# Mutating a helical minibinder against a bacterial DUF1905 protein

The target was a bacterial DUF1905 domain-containing protein, possibly a single domain of a longer chain.

Target sequence: MMKTHEFTAELEIVGVNPFVTVPSAILQEIFKAAGKEKSPIPICGAVNDKPYQQNLMFFKGQWRLYVNMKMLKNSPQRIGETLKMTIAYDAEPRLIEQPQPLKEP

The starting design was a helical minibinder of 93 residues.

Starting sequence: NEEEEEEEEEKEEMEQLKEQMKQILSQMKEIKEKTKDADMKSFAKRVIKFAEKGKKEAEKLNSVDELEEFMAIAELFKELLEDLEYLAEEEKQ

This is the structural model for those sequences.
């Protein structure tokens, strides 16, 4: 049972990918739960009460929680909106539910 | 020599990710060609241009020490494809 954190965040964009920034205090709790500070870190939660599964990614000096259109309808057109977010480290296996176009070692 | 074995495994992972990104880019182009919605086609063109830039950046990553950055670029490809697939599915409805 992983602790769920709540926060509000403004939807940002880099290139063509909308994302939110996780507050550093919550990010540190996620690192502790994951046992690492290296991406990818599997997470789950809700965006405006809609459940999601996602990977928390570190790229070009930033930790980013990407918000795709499944998570938030028309997300690239909603930059600047304040979102109600929850996040928890997701320890549950995901391999059975994901298509695997590449063989894994 | 465990360090050499680990390095070879990470190199194989990078090669698998390179192939995955190539397949994803091909799928993005197929979606762009099939859509009849002008706004979606414009978005798909922007996505593909961004992905091709990311692919070129990833091709410069040859060291296993750069695996985390390589994985970050591959994740961007997956997110972008998911958005294009989502829009393509909505177009059918």
């Amino acid at each position: 049972m992983m602790k769920t954190h709540e926060f509000t965040a403004e939807l940002e964009i880099v290139g063509v990918n909308p994302f939110v920034t996780v507050p550093s205090a919550i990010l540190q709790e996620i690192f502790k739960a994951a046992g690492k500070e290296k991406s990818p870190i599997p997470i789950c939660g809700a965006v405006n009460d809609k459940p999601y599964q996602q990977n928390l990614m570190f790229f070009k000096g930033q930790w980013r929680l990407y918000v795709n259109m499944k998570m938030l309808k028309n997300s690239p057109q909603r930059i600047g909106e304040t979102l109600k977010m929850t996040i928890a480290y997701d320890a549950e296996p995901r391999l059975i539910e994901q298509p695997q176009p590449l063989k894994e070692p | 020599n465990e360090e050499e074995e680990e390095e070879e495994e990470e190199k194989e992972e990078m090669e698998q990710l390179k192939e995955q990104m190539k397949q994803i880019l091909s799928q993005m182009k197929e979606i762009k060609e099939k859509t009849k919605d002008a706004d979606m086609k414009s978005f798909a063109k922007r996505v593909i241009k961004f992905a091709e830039k990311g692919k070129k950046e990833a091709e410069k990553l040859n060291s296993v020490d750069e695996l985390e950055e390589f994985m970050a670029i591959a994740e961007l490809f997956k997110e972008l494809l998911e958005d294009l697939e989502y829009l393509a599915e909505e177009e059918k409805q």

The target's site combined strand residues, including Gln54, Met57 and Phe59, with loops carrying Val16, Lys38, Ser39, Tyr66, Asn68 and Met69. The binder met it mainly through helix 3. All structures and binding changes here came from computation, and none was checked by experiment. Each step was compared with the baseline, the best design up to that point.

## The strands and the Ser39 loop

In step 1, E75H was predicted to boost binding. The binder's Glu75, in helix 3, had hydrogen-bonded to the target's Asn55 and packed on Met57. His75 kept Met57, bonded to Gln54 instead and added packing on Tyr66. A flat, polar ring probably suited this mixed surface, and the mutation entered the baseline.

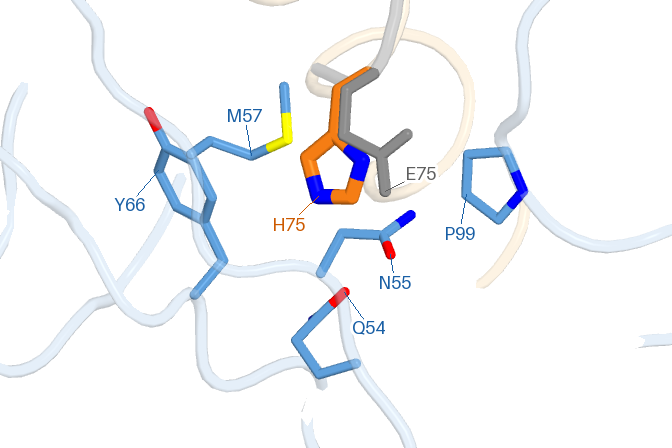
E75H, with the old side chain gray, the new one orange, and target residues including Gln54, Met57 and Tyr66 blue. Only one of the repeated predictions is pictured each time, with dashes for its possible hydrogen bonds; the text counts only contacts that most of the models share.

Step 2, H75I, was predicted to bind far worse. Isoleucine packed on the target's Pro40 and Met57 but gave up the Gln54 hydrogen bond and the Tyr66 contact, suggesting that hydrophobic packing alone was insufficient. His75 stayed.

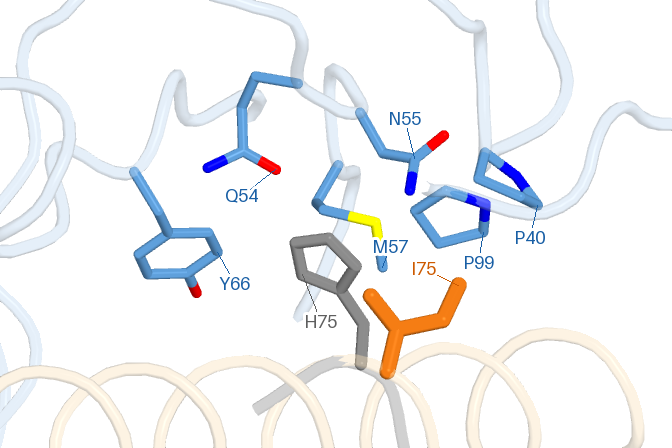
H75I beside target Pro40, Gln54, Met57 and Tyr66.

E68N, in step 3, was predicted to diminish binding sharply. Earlier in helix 3, Glu68 had packed on the target's Lys38 and hydrogen-bonded to Ser39, including its backbone. The shorter, neutral asparagine only grazed Ser39, apparently unable to replace those bonds, and was dropped.

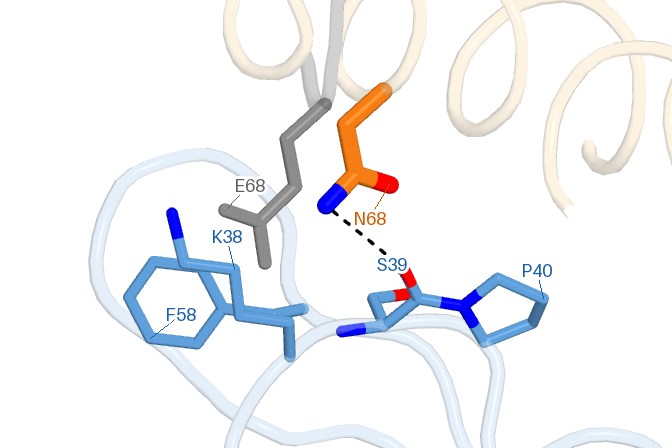
E68N near target Lys38, Ser39, Pro40 and Phe58.

## The Met69 and Val16 patches

Step 4, Y86F, was predicted to leave binding about the same. Late in helix 3, Tyr86 had lain against the target's Met69 and Lys70, whereas phenylalanine touched only Met69. The hydroxyl and the Lys70 contact seemed dispensable, but the baseline kept tyrosine.

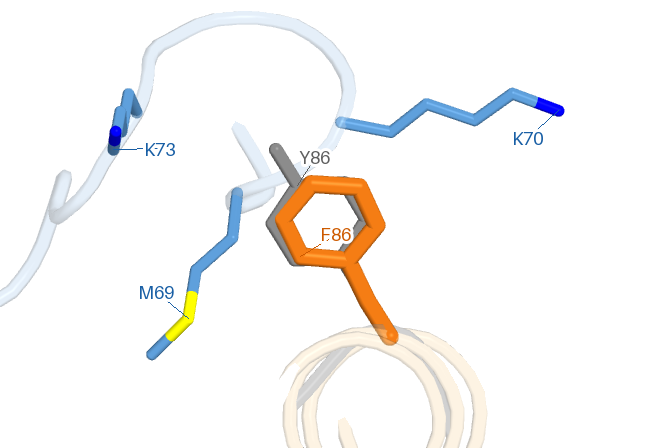
Y86F with target Met69, Lys70 and Lys73.

At step 5, L87Y was predicted to bind worse and was set aside. Both leucine and tyrosine packed on the target's Met69, so the contacts did not explain the loss. A rigid ring may have fitted less comfortably.

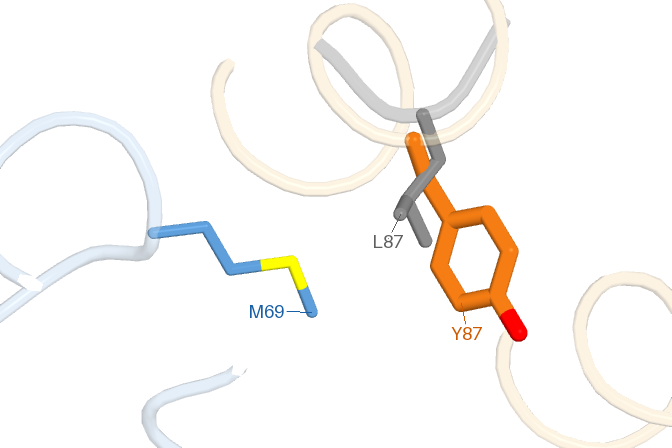
L87Y next to target Met69.

Step 6 introduced F50L in helix 2 and was predicted to diminish binding. Leucine still touched the target's Gly15 and Val16, but the binder's Phe43 lost target Pro76, and its Leu80 lost Val16. The broader ring may have supported the surrounding packing, and Phe50 was retained.

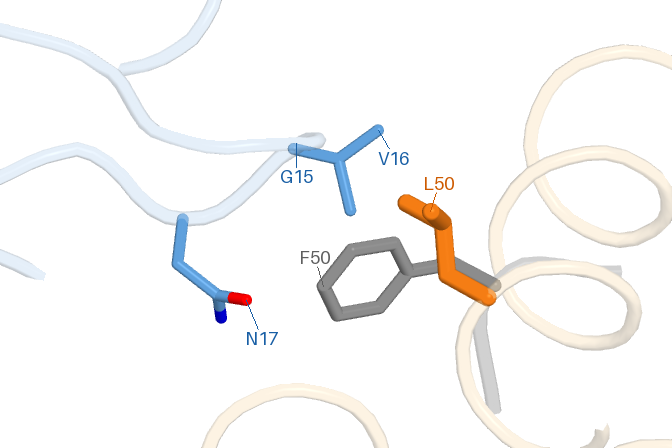
F50L against target Gly15, Val16 and Asn17.

## Around Asn68, Lys60 and Met69

With E79P, step 7 was predicted to bind much worse. Glu79, in the middle of helix 3, had hydrogen-bonded to the target's Gln54 and Asn68, while proline scarcely reached Asn68. The binder shifted and lost packing on target Gly15, Pro40 and Phe59. Proline lacks a backbone NH and probably disturbed the helix as well. It was rejected.

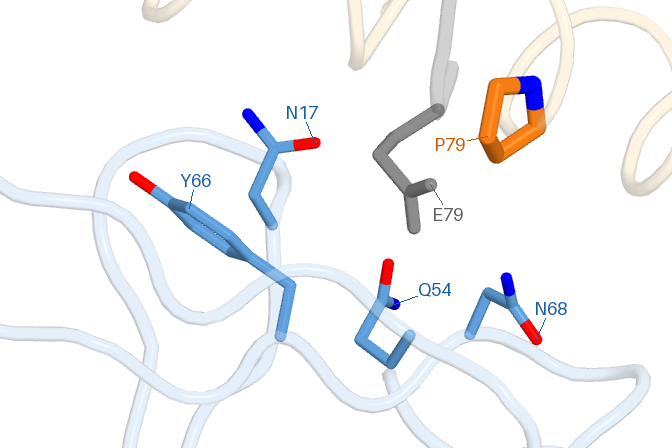
E79P among target Asn17, Gln54, Tyr66 and Asn68.

For E79D in step 8, the prediction was a steep drop in binding. Aspartate kept the charge and still bonded to and packed on the target's Asn68, but lost Gln54. Bridging both target amides appeared to matter, and Glu79 remained.

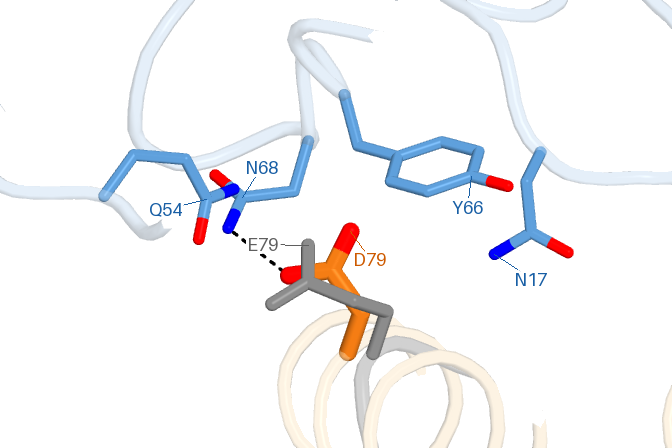
E79D with target Gln54, Tyr66 and Asn68.

Step 9, E57Y, was predicted to diminish binding greatly and was discarded. Glu57 in helix 2 had formed a salt bridge with the target's Lys60. Tyrosine found no lasting partner, and the binder's Phe43 lost target Pro76. Removing the charge pair may have contributed, as may the added bulk.

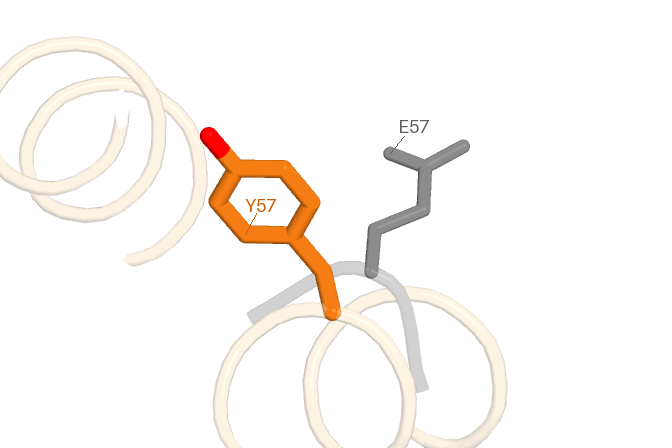
E57Y, with the old binder laid onto the new pose and no target residue close enough to draw.

In step 10, L87F was predicted to bind far worse. Phenylalanine lost leucine's steady contact with the target's Met69, the binder moved, and its Phe43 left target Pro76. Together with L87Y, this suggested a poor fit for aromatic rings, although the contacts did not show why. Leu87 stayed.

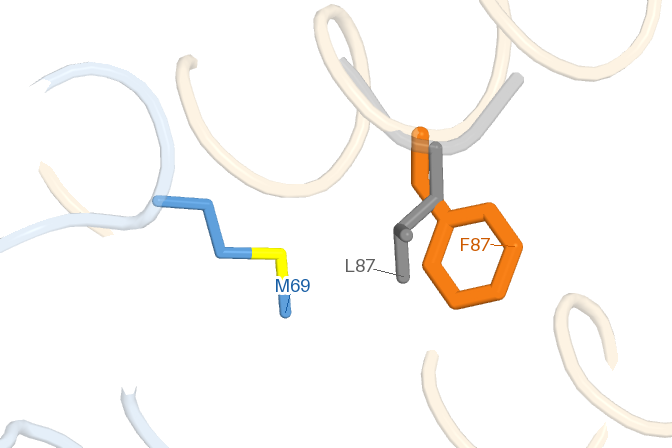
L87F near target Met69.

D83Y, at step 11, was predicted to diminish binding severely and was not kept. Asp83 in helix 3 had packed on the target's Asn68 and Met69 and hydrogen-bonded to the Met69 backbone. With tyrosine, the complex could not be modelled reliably. A large ring plausibly could not replace a compact acceptor so close to the target's main chain.

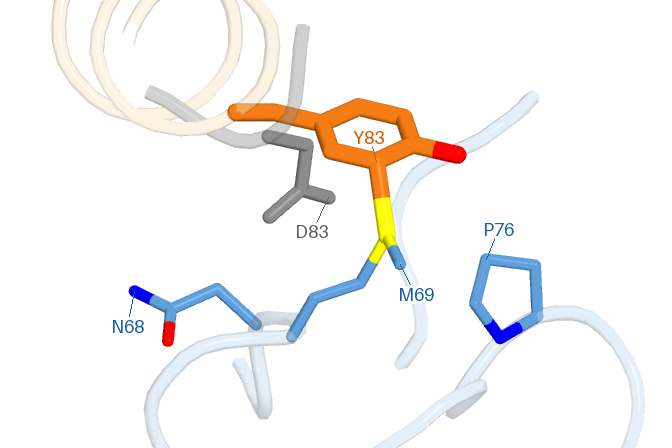
D83Y with target Asn68, Met69 and Pro76.

## The Lys38 and Phe59 side

Step 12, L67H, was predicted to bind better and became the baseline. Leu67 in helix 3 had made no consistent target contact, and histidine only brushed the target's Lys38. So faint a contact did not explain the gain, though a polar residue may have suited this edge.

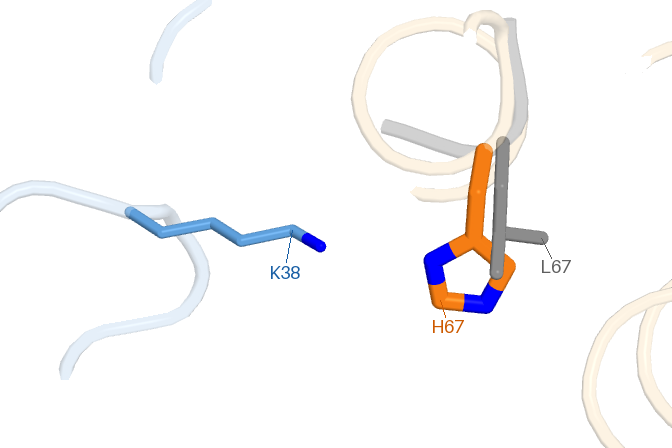
L67H beside target Lys38.

Step 13 paired R46K with A72Y and was predicted to diminish binding. In helix 2, Lys46 packed on the target's Val16, which arginine had hardly touched. In helix 3, Tyr72 kept alanine's contact with target Phe59 and added packing and a hydrogen bond with Tyr66. However, the binder's Ile73 and Leu76 lost Phe59, and its Glu68 lost Lys38. The ring may have crowded its neighbors, but neither mutation was tested alone, and both were dropped.

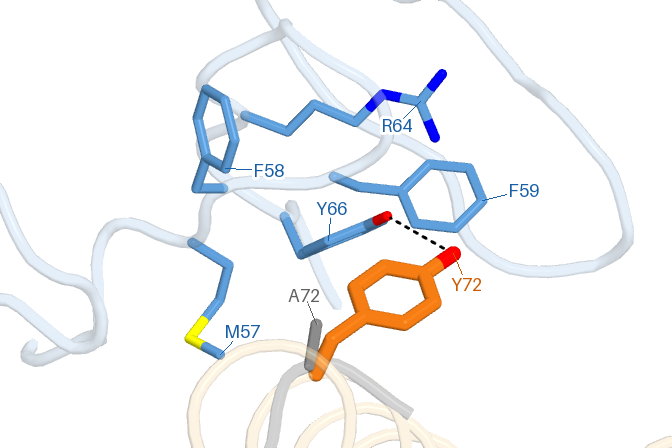
A72Y among target Met57, Phe58, Phe59, Arg64 and Tyr66.

Together, E68P and H75T in step 14 were predicted to bind much worse. Pro68 kept only the target's Lys38, losing Phe58 and the bonds to Ser39. Thr75 skimmed Met57 and lost Gln54 and Tyr66. The binder shifted, and its Asp83 stopped packing on target Asn68. Either mutation could have been responsible, and neither was kept.

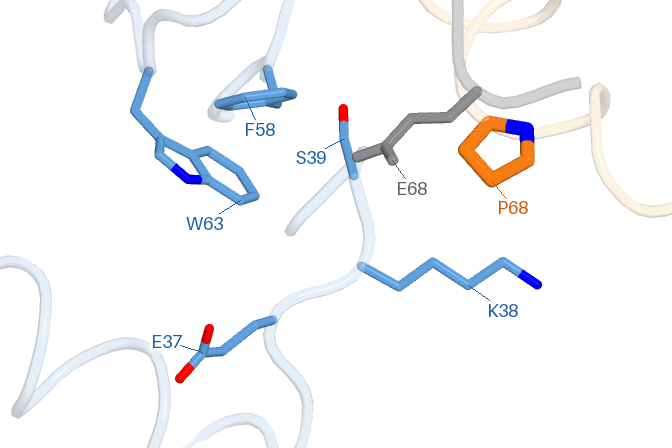
E68P near target Glu37, Lys38, Ser39, Phe58 and Trp63.

## Around Gln54 and Tyr66

Step 15 combined E57L with E79D and was predicted to diminish binding heavily. In this baseline, Glu57 had only just reached the target's Lys60, while Glu79 still bonded to Gln54 and Asn68. The double mutant gave no dependable arrangement on the target and was abandoned. E79D had fared badly alone, so the effect of E57L remained unclear.

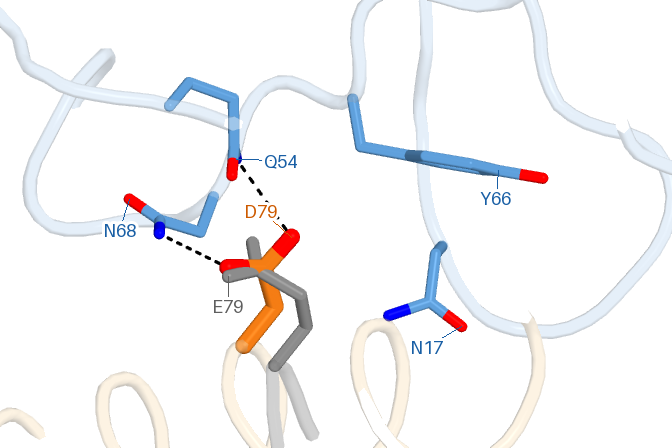
E79D beside target Asn17, Gln54, Tyr66 and Asn68.

In step 16, Q20K with L76Q was predicted to boost binding. In helix 1, Gln20 had grazed the target's Pro99, and lysine made no stable contact. In helix 3, Gln76 preserved leucine's packing on target Asn17 and Phe59 and replaced packing on Tyr66 with a hydrogen bond. That bond offered a plausible explanation, but the two mutations were never separated. Both joined the baseline.

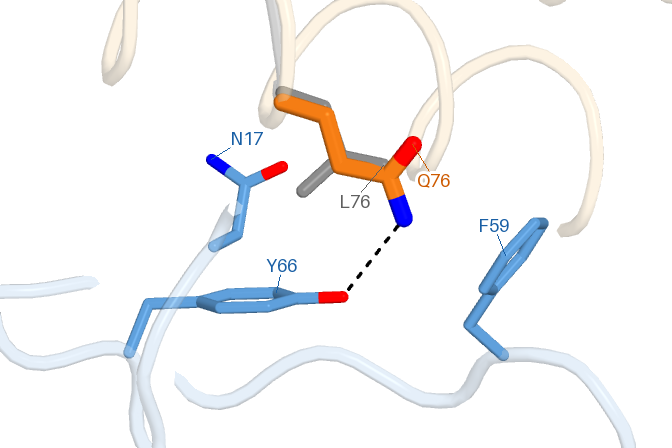
L76Q with target Asn17, Phe59 and Tyr66.

Step 17, E79N, was predicted to bind about as well as the baseline, which kept Glu79. Asparagine preserved the hydrogen bonds to the target's Gln54 and Asn68. The binder's His75 also gained packing on target Asn55, and its Glu82 a bond to Asn68. Since asparagine is as short as aspartate, bonding to both partners seemed more important than length or charge.

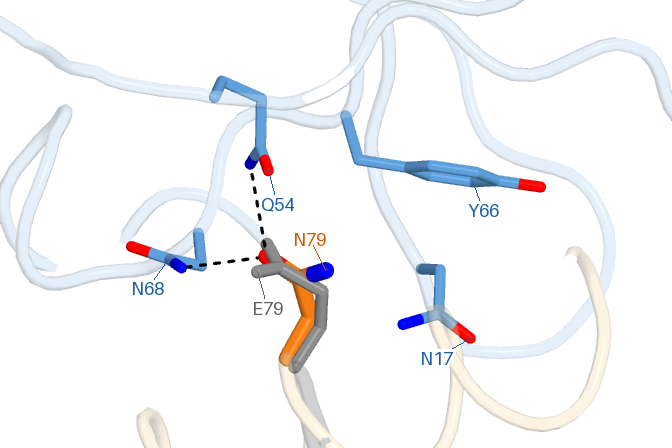
E79N among target Asn17, Gln54, Tyr66 and Asn68.

## The whole interface

The best design came from step 16 and carried Q20K, L67H, E75H and L76Q. It was predicted to bind far better than the start, with a confidently modelled interface that included salt bridges from binder Glu10 to target Lys38 and from binder Lys78 to target Glu97.

Final sequence: NEEEEEEEEEKEEMEQLKEKMKQILSQMKEIKEKTKDADMKSFAKRVIKFAEKGKKEAEKLNSVDEHEEFMAIAHQFKELLEDLEYLAEEEKQ

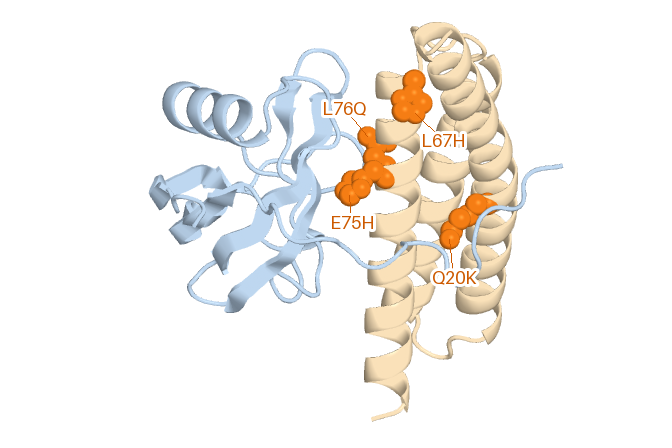
The final complex, with the target pale blue, the binder pale orange, and side chains that differ from the start as orange spheres.

The predictions favored a binder whose helix 3 presented well-placed polar groups: Glu68 for the target's Ser39, His75 for Gln54 and the Met57–Tyr66 surface, Glu or Asn at 79 for both Gln54 and Asn68, and Asp83 for the Met69 backbone. They also favored His67 and, as a pair, Lys20 and Gln76, the latter bonding to target Tyr66.

Around this core, the preferred binder residues were Phe50 over the target's Gly15 and Val16, Glu57 near Lys60, and Leu87 with either Tyr or Phe at 86 against Met69. The predictions argued against proline within helix 3, Asn at 68, Ile at 75, Asp at 79, and aromatic rings at 57, 83 or 87, with weaker evidence against tyrosine at 72.